# A nanobody against a FabZ dehydratase

The target is a FabZ family 3-hydroxyacyl-ACP dehydratase from Bdellovibrionota: MLETILNNIPQREPFLFIENIVERSEDSITTSKKLTGEEDFFRGHFPGRPVFPGVLMCEAIFQTGALLMALKGQSAGNNKTAVVSRIQNAKFKNMAKPGDLLMITVDFVETLANASFMKGKITSNGKTVMSIEFAATLVENGDV

The starting binder is a nanobody: EVQLVESGGGLVQAGGSLRLSCVASGITGGLKIMAWYRQPPGNERDWVATISDVFKEYADSVKGRFTVSRDNAKNTLYLQMNSLEPEDTATYYCWDHNRDIWGQGTLVTVSS

In silico complex, binder last:
């Protein structure tokens, strides 16, 4: 549900790239984004040939990871923000375009030294669009 | 071994209705995220609808005419297709997102 997303991550339009929770468990979550073609970034990426930017795919994964961390931490006082501290092994395998439904899955791997290590993947049209490994830490909201 | 088998395809006139079924066998843990795709003759496979316990979404071209549903007790996914148009002619596939398994497809032909 979008309300659950908005209550657990700070990002908002125009920098919110996840729309619904599709499935979740203790250590995994899948969110969705439907690409309509009306999103402003399509006007520049690329004119006449709209393709969802790879860096925004990464951001959708990071927002999903932040959501997973918040739901696992059970609202750790609501005074903390998840920030990405490490990105590894980003692989871009297929393009995503208007009309596609993106399924964004993040799996928790482990916590080490106050960082949560996670794996992210986006699928669409029955194919892997991208995969990535990353780590995020919770920081006090006043430390931004 | 997990398998998906679609059925319910056939020939129908424009304006008609069909109900497709996709039966999952060999499943442990039940259905999770399931989807329908279709491949028109000579074209790429297109997304139609996706369903989970808490989520449904449709391609714009079918919204309002198609309904995805499932019966978890029977491990069966359904696609109710109403107000069919010739452009709906395609082979329809079900897909298990979590297991990355496709069915064999069932052909739907909509005549004018």
């Amino acid at each position: 549900m979008l309300e659950t997303i908005l209550n657990n991550i700070p990002q908002r339009e125009p920098f919110l790239f996840i729309e619904n929770i599709v499935e979740r468990s203790e250590d995994s979550i899948t969110t969705s984004k439907k690409l309509t073609g009306e999103e402003d970034f399509f006007r520049g990426h690329f004119p006449g040939r709209p393709v969802f930017p790879g860096v925004l795919m990464c951001e959708a994964i990071f927002q999903t990871g932040a959501l997973l961390m918040a739901l696992k931490g059970q609202s750790a006082g609501n005074n903390k923000t998840a920030v990405v501290s490490r990105i590894q092994n980003a692989k871009f395998k297929n393009m995503a375009k208007p009309g596609d439904l993106l399924m964004i899955t993040v799996d928790f791997v482990e916590t080490l030294a106050n960082a949560s290590f996670m794996k992210g993947k986006i699928t669409s049209n029955g194919k892997t669009v991208m995969s990535i490994e990353f780590a995020a830490t919770l920081v006090e909201n006043g430390d931004v | 071994e997990v398998q998906l088998v679609e059925s319910g395809g056939g020939l129908v006139q424009a304006g008609g209705s069909l109900r497709l079924s996709c039966v999952a066998s060999g499943i442990t843990g039940g259905l999770k995220i399931m989807a329908w795709y279709r491949q028109p003759p000579g074209n790429e496979r297109d997304w139609v609808a996706t369903i989970s316990d808490v989520f449904k979404e449709y391609a714009d071209s079918v919204k309002g005419r198609f309904t995805v549903s499932r019966d978890n007790a029977k491990n069966t996914l359904y696609l109710q297709m109403n107000s069919l148009e010739p452009e709906d002619t395609a082979t329809y596939y079900c897909w298990d997102h979590n297991r990355d398994i496709w069915g064999q497809g069932t052909l739907v032909t909509v005549s004018s």

Numbering is sequential along each chain, not by an antibody scheme. All structures and changes in binding here are predictions, not measurements.

The site is mostly strand surface. The binder's CDR2 lies over target N20, V22, S32 and K34, while CDR1 and CDR3 meet target E23 and M103. The framework reaches target L101 and the loop at N125 and G126. Each candidate is compared with the reference, the best design so far, and its edits carry forward only if it becomes the new reference. Residues belong to the binder unless marked as the target's.

## CDR1 and CDR2 around target V22

The first candidate, V54F+F55L+E57Y, is strongly disfavored by the calculation. In the reference, F55 covers target N20, V22, S32 and L101, E57 lies against target K34, and V54 only grazes the surface. The candidate cannot be placed reliably, so its contacts offer no explanation.

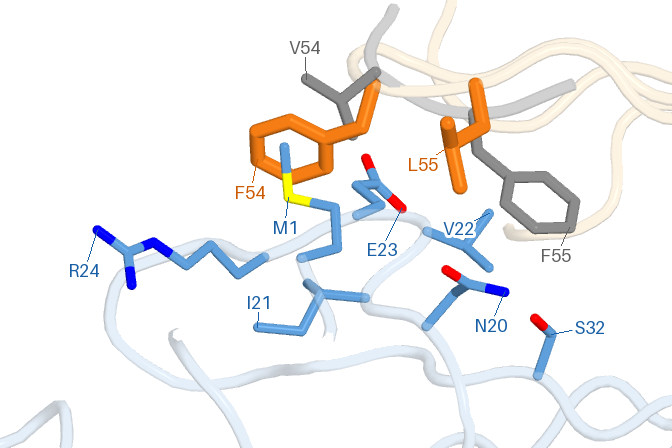
F55L and V54F near target N20, I21, V22 and S32, with old side chains gray, new ones orange and target residues blue. Throughout, dashed lines are the polar contacts of just the one model drawn; some don't hold up in repeat predictions, and the text doesn't count them.

I33T is expected to be a weaker binder. Isoleucine spans target V22, E23, T30 and M103. Threonine keeps V22 and hydrogen-bonds to E23, but leaves the others, and H97 loses its bond to target T123. The new polar contact apparently does not repay the lost nonpolar coverage.

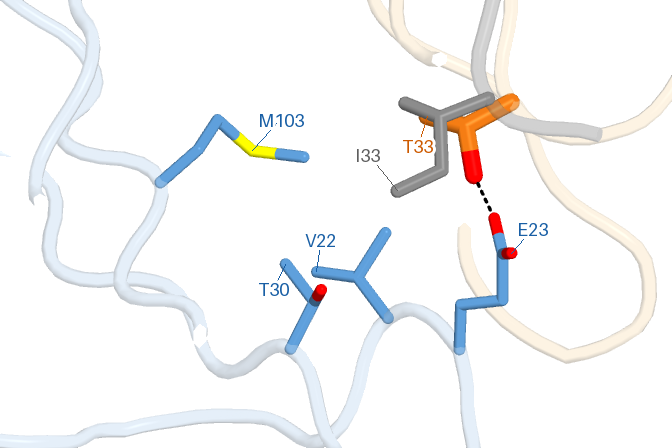
I33T beside target V22, E23, T30 and M103.

The calculation strongly disfavors F55Q+W95Q. Amides replace both the ring over target V22 and the ring against target G126. Losing aromatic surface may matter, but no dependable pose emerges to check this.

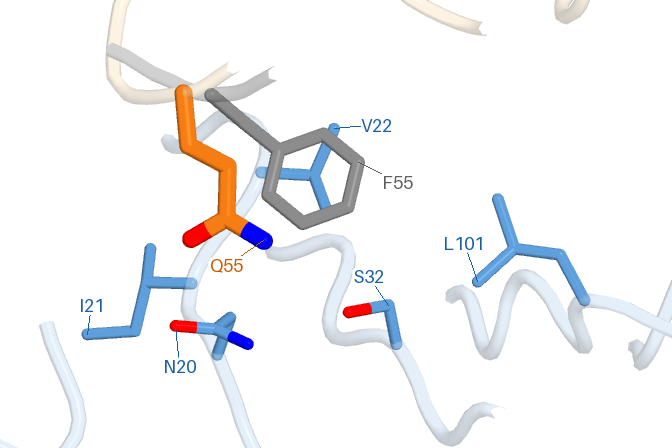
F55Q overlaid on the reference pose, near target N20, V22, S32 and L101.

With S52T+F55I, a weaker binder is expected. T52 still touches target V22 but lacks serine's hydrogen bond to its backbone, and I55 misses target S32, which phenylalanine reaches. E57 gains a salt bridge to target K34, seemingly too little to compensate.

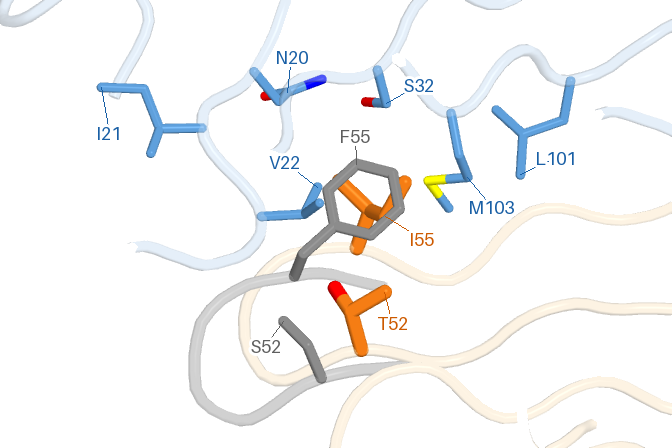
F55I and S52T near target N20, V22, S32 and L101.

I33D+T50Y+S52G is expected to be a much weaker binder. It puts a carboxylate where isoleucine touches target E23, enlarges the residue against target L101 and removes the hydroxyl at 52. Each is a plausible liability, but the pose is too uncertain to tell them apart.

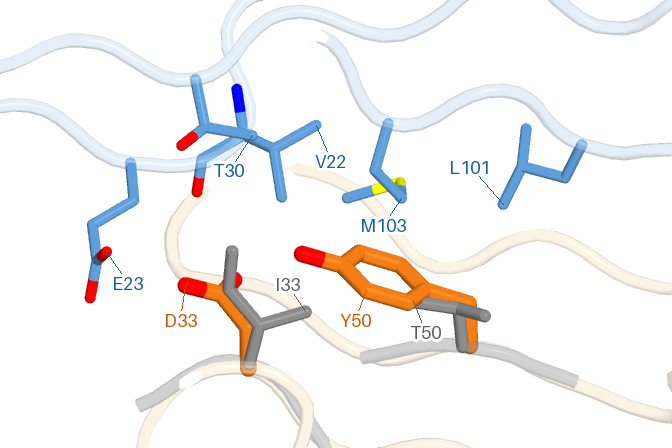
I33D and T50Y overlaid on the reference pose, near target E23, L101 and M103.

## CDR3 and its neighbors at target M103 and E23

H97F+D100N is favored by the calculation and becomes the reference. Histidine touches target M103 and hydrogen-bonds to target T123, whereas phenylalanine rests against both and also target T30. A nonpolar ring plausibly suits methionine and the threonine methyl groups. Position 100 only brushes target G126 either way. In the framework, E44 gains a salt bridge to target K97 and R45 bonds to target N125. The gain belongs to the pair of edits.

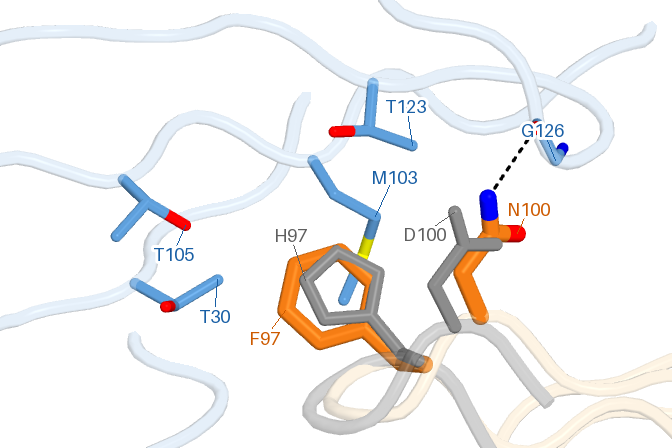
H97F and D100N near target T30, M103, T123 and G126.

G30R+V54R+F97H is disfavored. The restored histidine holds only target M103, and the new framework bonds disappear. R30 just skims target E23, while R54 gives up valine's contact with target M1. The pattern fits a preference for phenylalanine at 97, though the arginines may share the cost.

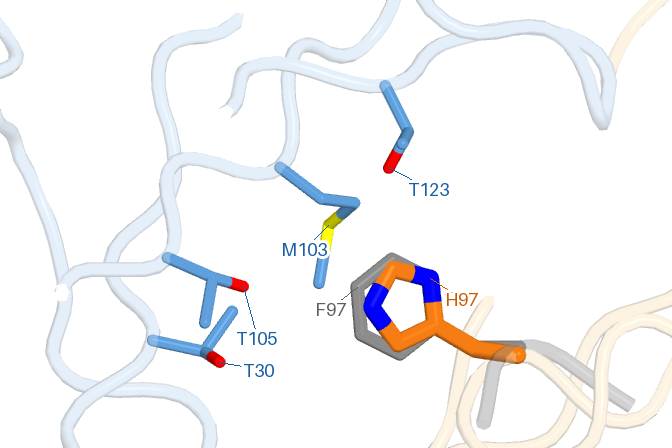
F97H beside target T30, M103 and T123.

N98H is expected to be a stronger binder and is carried forward. In the current reference, asparagine hardly reaches target E23. Histidine both lies against it and hydrogen-bonds to it. This closer fit seems to outweigh losses elsewhere, including I33's contact with target T30.

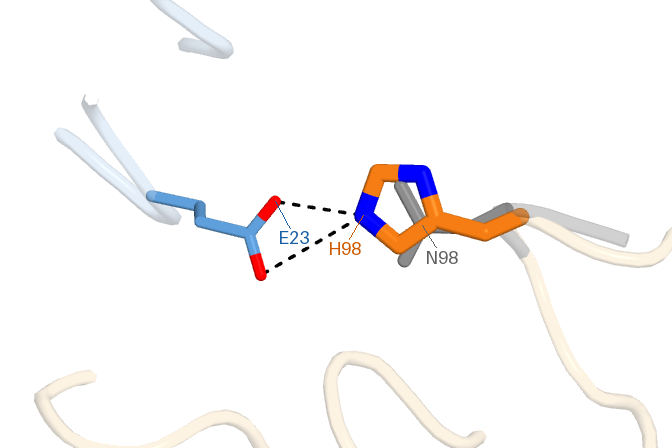
N98H beside target E23.

## CDR2 from target I21 to K34

The calculation favors V54I+F55Y+A59R, making it the reference. The longer isoleucine turns a glancing approach into real contact with target I21 and V22. Tyrosine keeps the ring's contacts and adds a hydrogen bond to target S32. R59 is marginal near target G99, as alanine was near target K34. The contacts point to 54 and 55, but no edit is isolated.

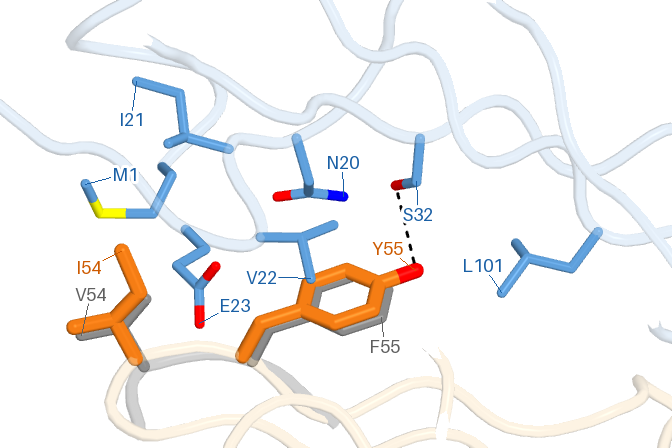
F55Y and V54I near target N20, I21, V22 and S32.

Y55F+E57K is expected to be a weaker binder. Phenylalanine gains target L101 but cannot hydrogen-bond to target S32. Lysine replaces E57's salt bridge to target K34 with a like charge, and Y58 loses its backbone bond to that residue. Either edit could be responsible.

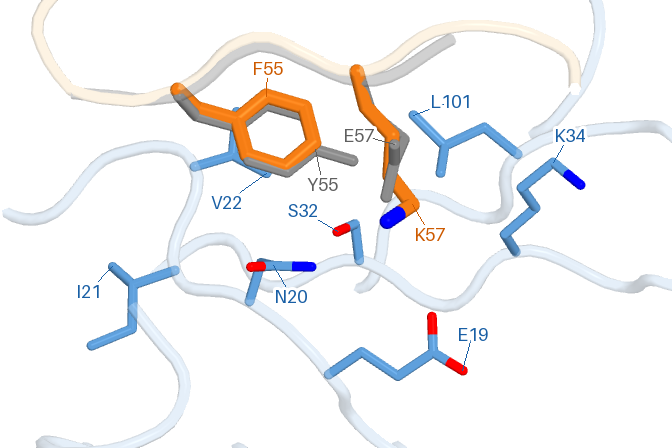
Y55F and E57K near target S32, K34 and L101.

## CDR2 and CDR3 across the strands

Y58H+F97L is strongly disfavored. H58 loses the backbone bond to target K34, and L97 keeps target M103 without reaching target T123. N100 also loses a bond that, in the reference, it makes to the backbone of target G126. Both loops appear to loosen.

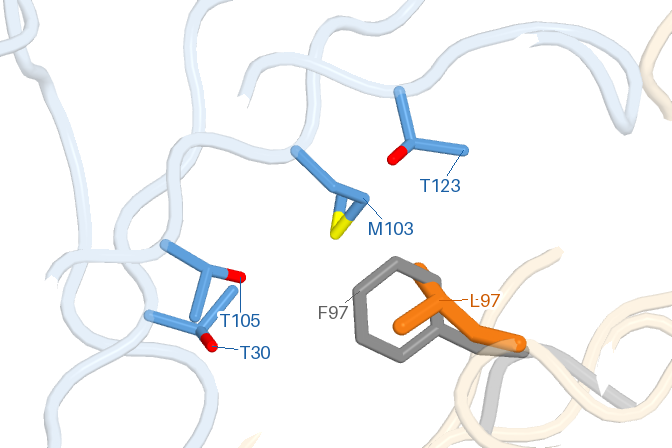
F97L beside target M103 and T123.

From Y55N+Y58F+H98R, a much weaker binder is expected. N55 bonds to the backbone of target I21 but abandons the ring's broad contact, and F58 slips from target K34. R98 forms a salt bridge with target E23, a reminder that an attractive charge pair need not rescue a design.

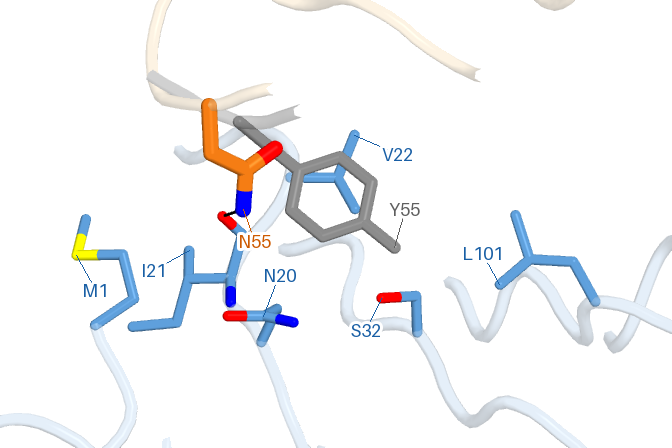
Y55N near target N20, I21, V22 and S32.

The calculation also strongly disfavors S52N+Y58F. The hydrogen bonds to target V22 and K34 both survive, but 52 no longer sits snugly against V22, I54 leaves target I21 and V22, and Y55 draws back from target S32. The larger asparagine may displace the loop, although F58 could contribute.

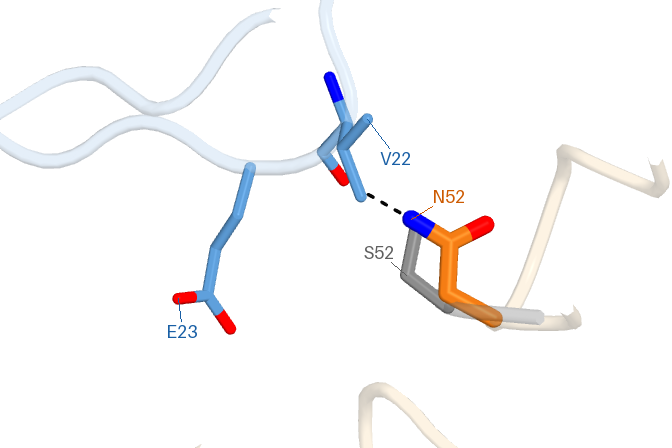
S52N beside target V22 and E23.

F97Y is expected to be a weaker binder. The ring keeps target M103 and T123, and its hydroxyl bonds to target T105, but N100 loses its bond to target G126. Accommodating the hydroxyl may shift CDR3 or cost more in shed water than the new bond returns.

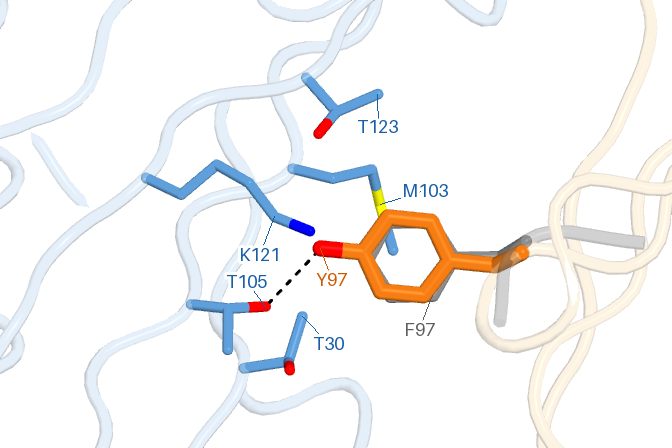
F97Y beside target M103, T105 and T123.

I54P is disfavored by the calculation. Proline makes no lasting contact where isoleucine meets target I21 and V22. Y55 also eases off target S32, and E57 nears the like-charged target E19, suggesting that proline reshapes the loop.

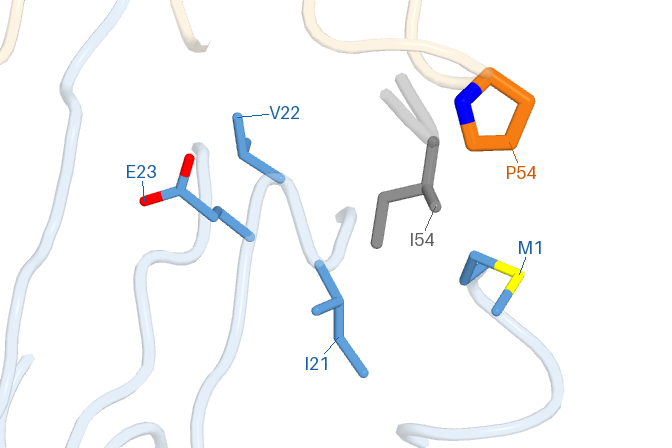
I54P near target I21 and V22.

S52Q+Y58F+R59K is expected to be a much weaker binder. It alters the residues bonded to target V22 and K34, plus the peripheral 59. Glutamine may be too long for serine's place, but without a trustworthy pose this remains a guess.

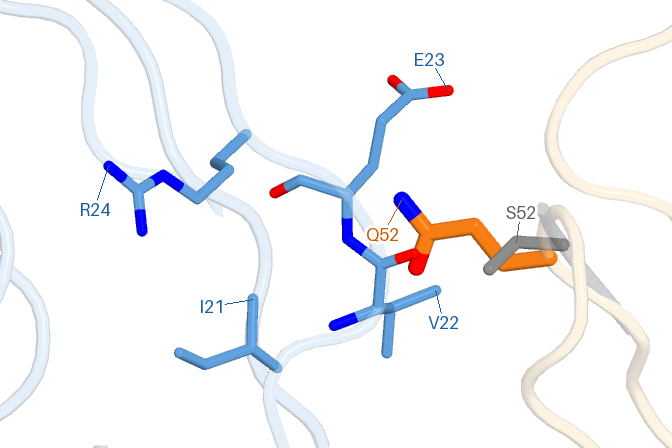
S52Q overlaid on the reference pose, near target V22 and E23.

I54L+F97T is strongly disfavored. Leucine, branched differently from isoleucine, keeps target V22 but misses target I21. Threonine makes no lasting contact in the ring's place, and W95 loses target T123 too. Both nonpolar patches are less well covered, which probably explains the drop.

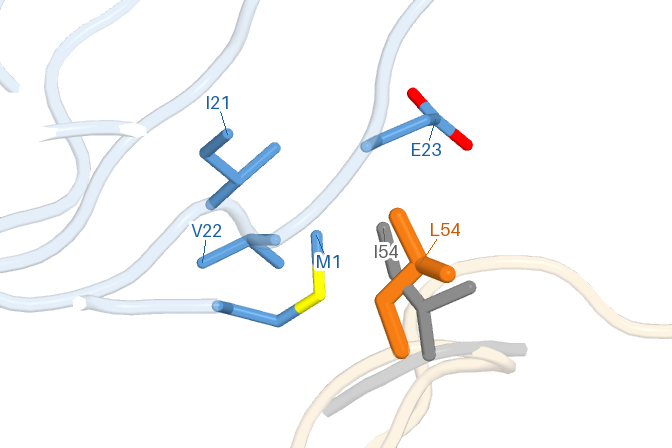
I54L near target I21 and V22.

## The whole interface

The best design carries V54I+F55Y+A59R+H97F+N98H+D100N: EVQLVESGGGLVQAGGSLRLSCVASGITGGLKIMAWYRQPPGNERDWVATISDIYKEYRDSVKGRFTVSRDNAKNTLYLQMNSLEPEDTATYYCWDFHRNIWGQGTLVTVSS

It is expected to be a much stronger binder than the start, and its interface is predicted with confidence.

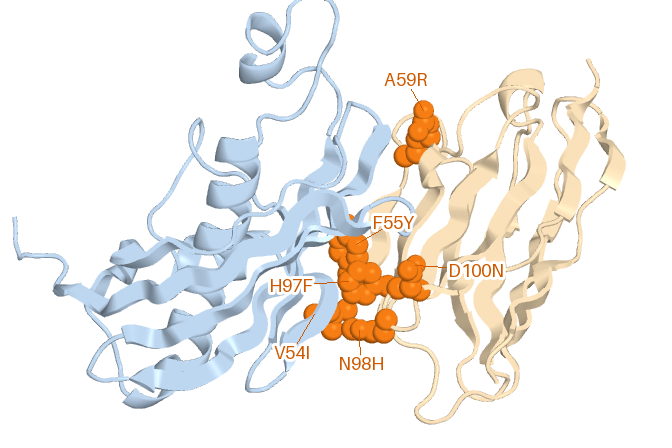
The final complex, with the target pale blue, the binder pale orange and side chains that differ from the start as orange spheres.

Around target I21 and V22, the predictions favor isoleucine at 33 and 54, a small serine at 52 to bond with the target backbone, and tyrosine at 55 reaching target S32. Over target M103 and T123 they favor phenylalanine at 97, with histidine at 98 meeting target E23. The preferred design also keeps acidic E57 and D60 beside target K34, along with Y58 and the framework contacts to target L101, N125 and G126.

The predictions argue against threonine at 33, proline at 54 and tyrosine at 97, each tested alone. Evidence from combined edits is less direct, but it discourages replacing S52 or Y58, removing the ring at 55 or 97, and placing lysine opposite target K34. On this surface, they favor new hydrogen bonds that leave the main nonpolar contacts and neighboring bonds largely intact.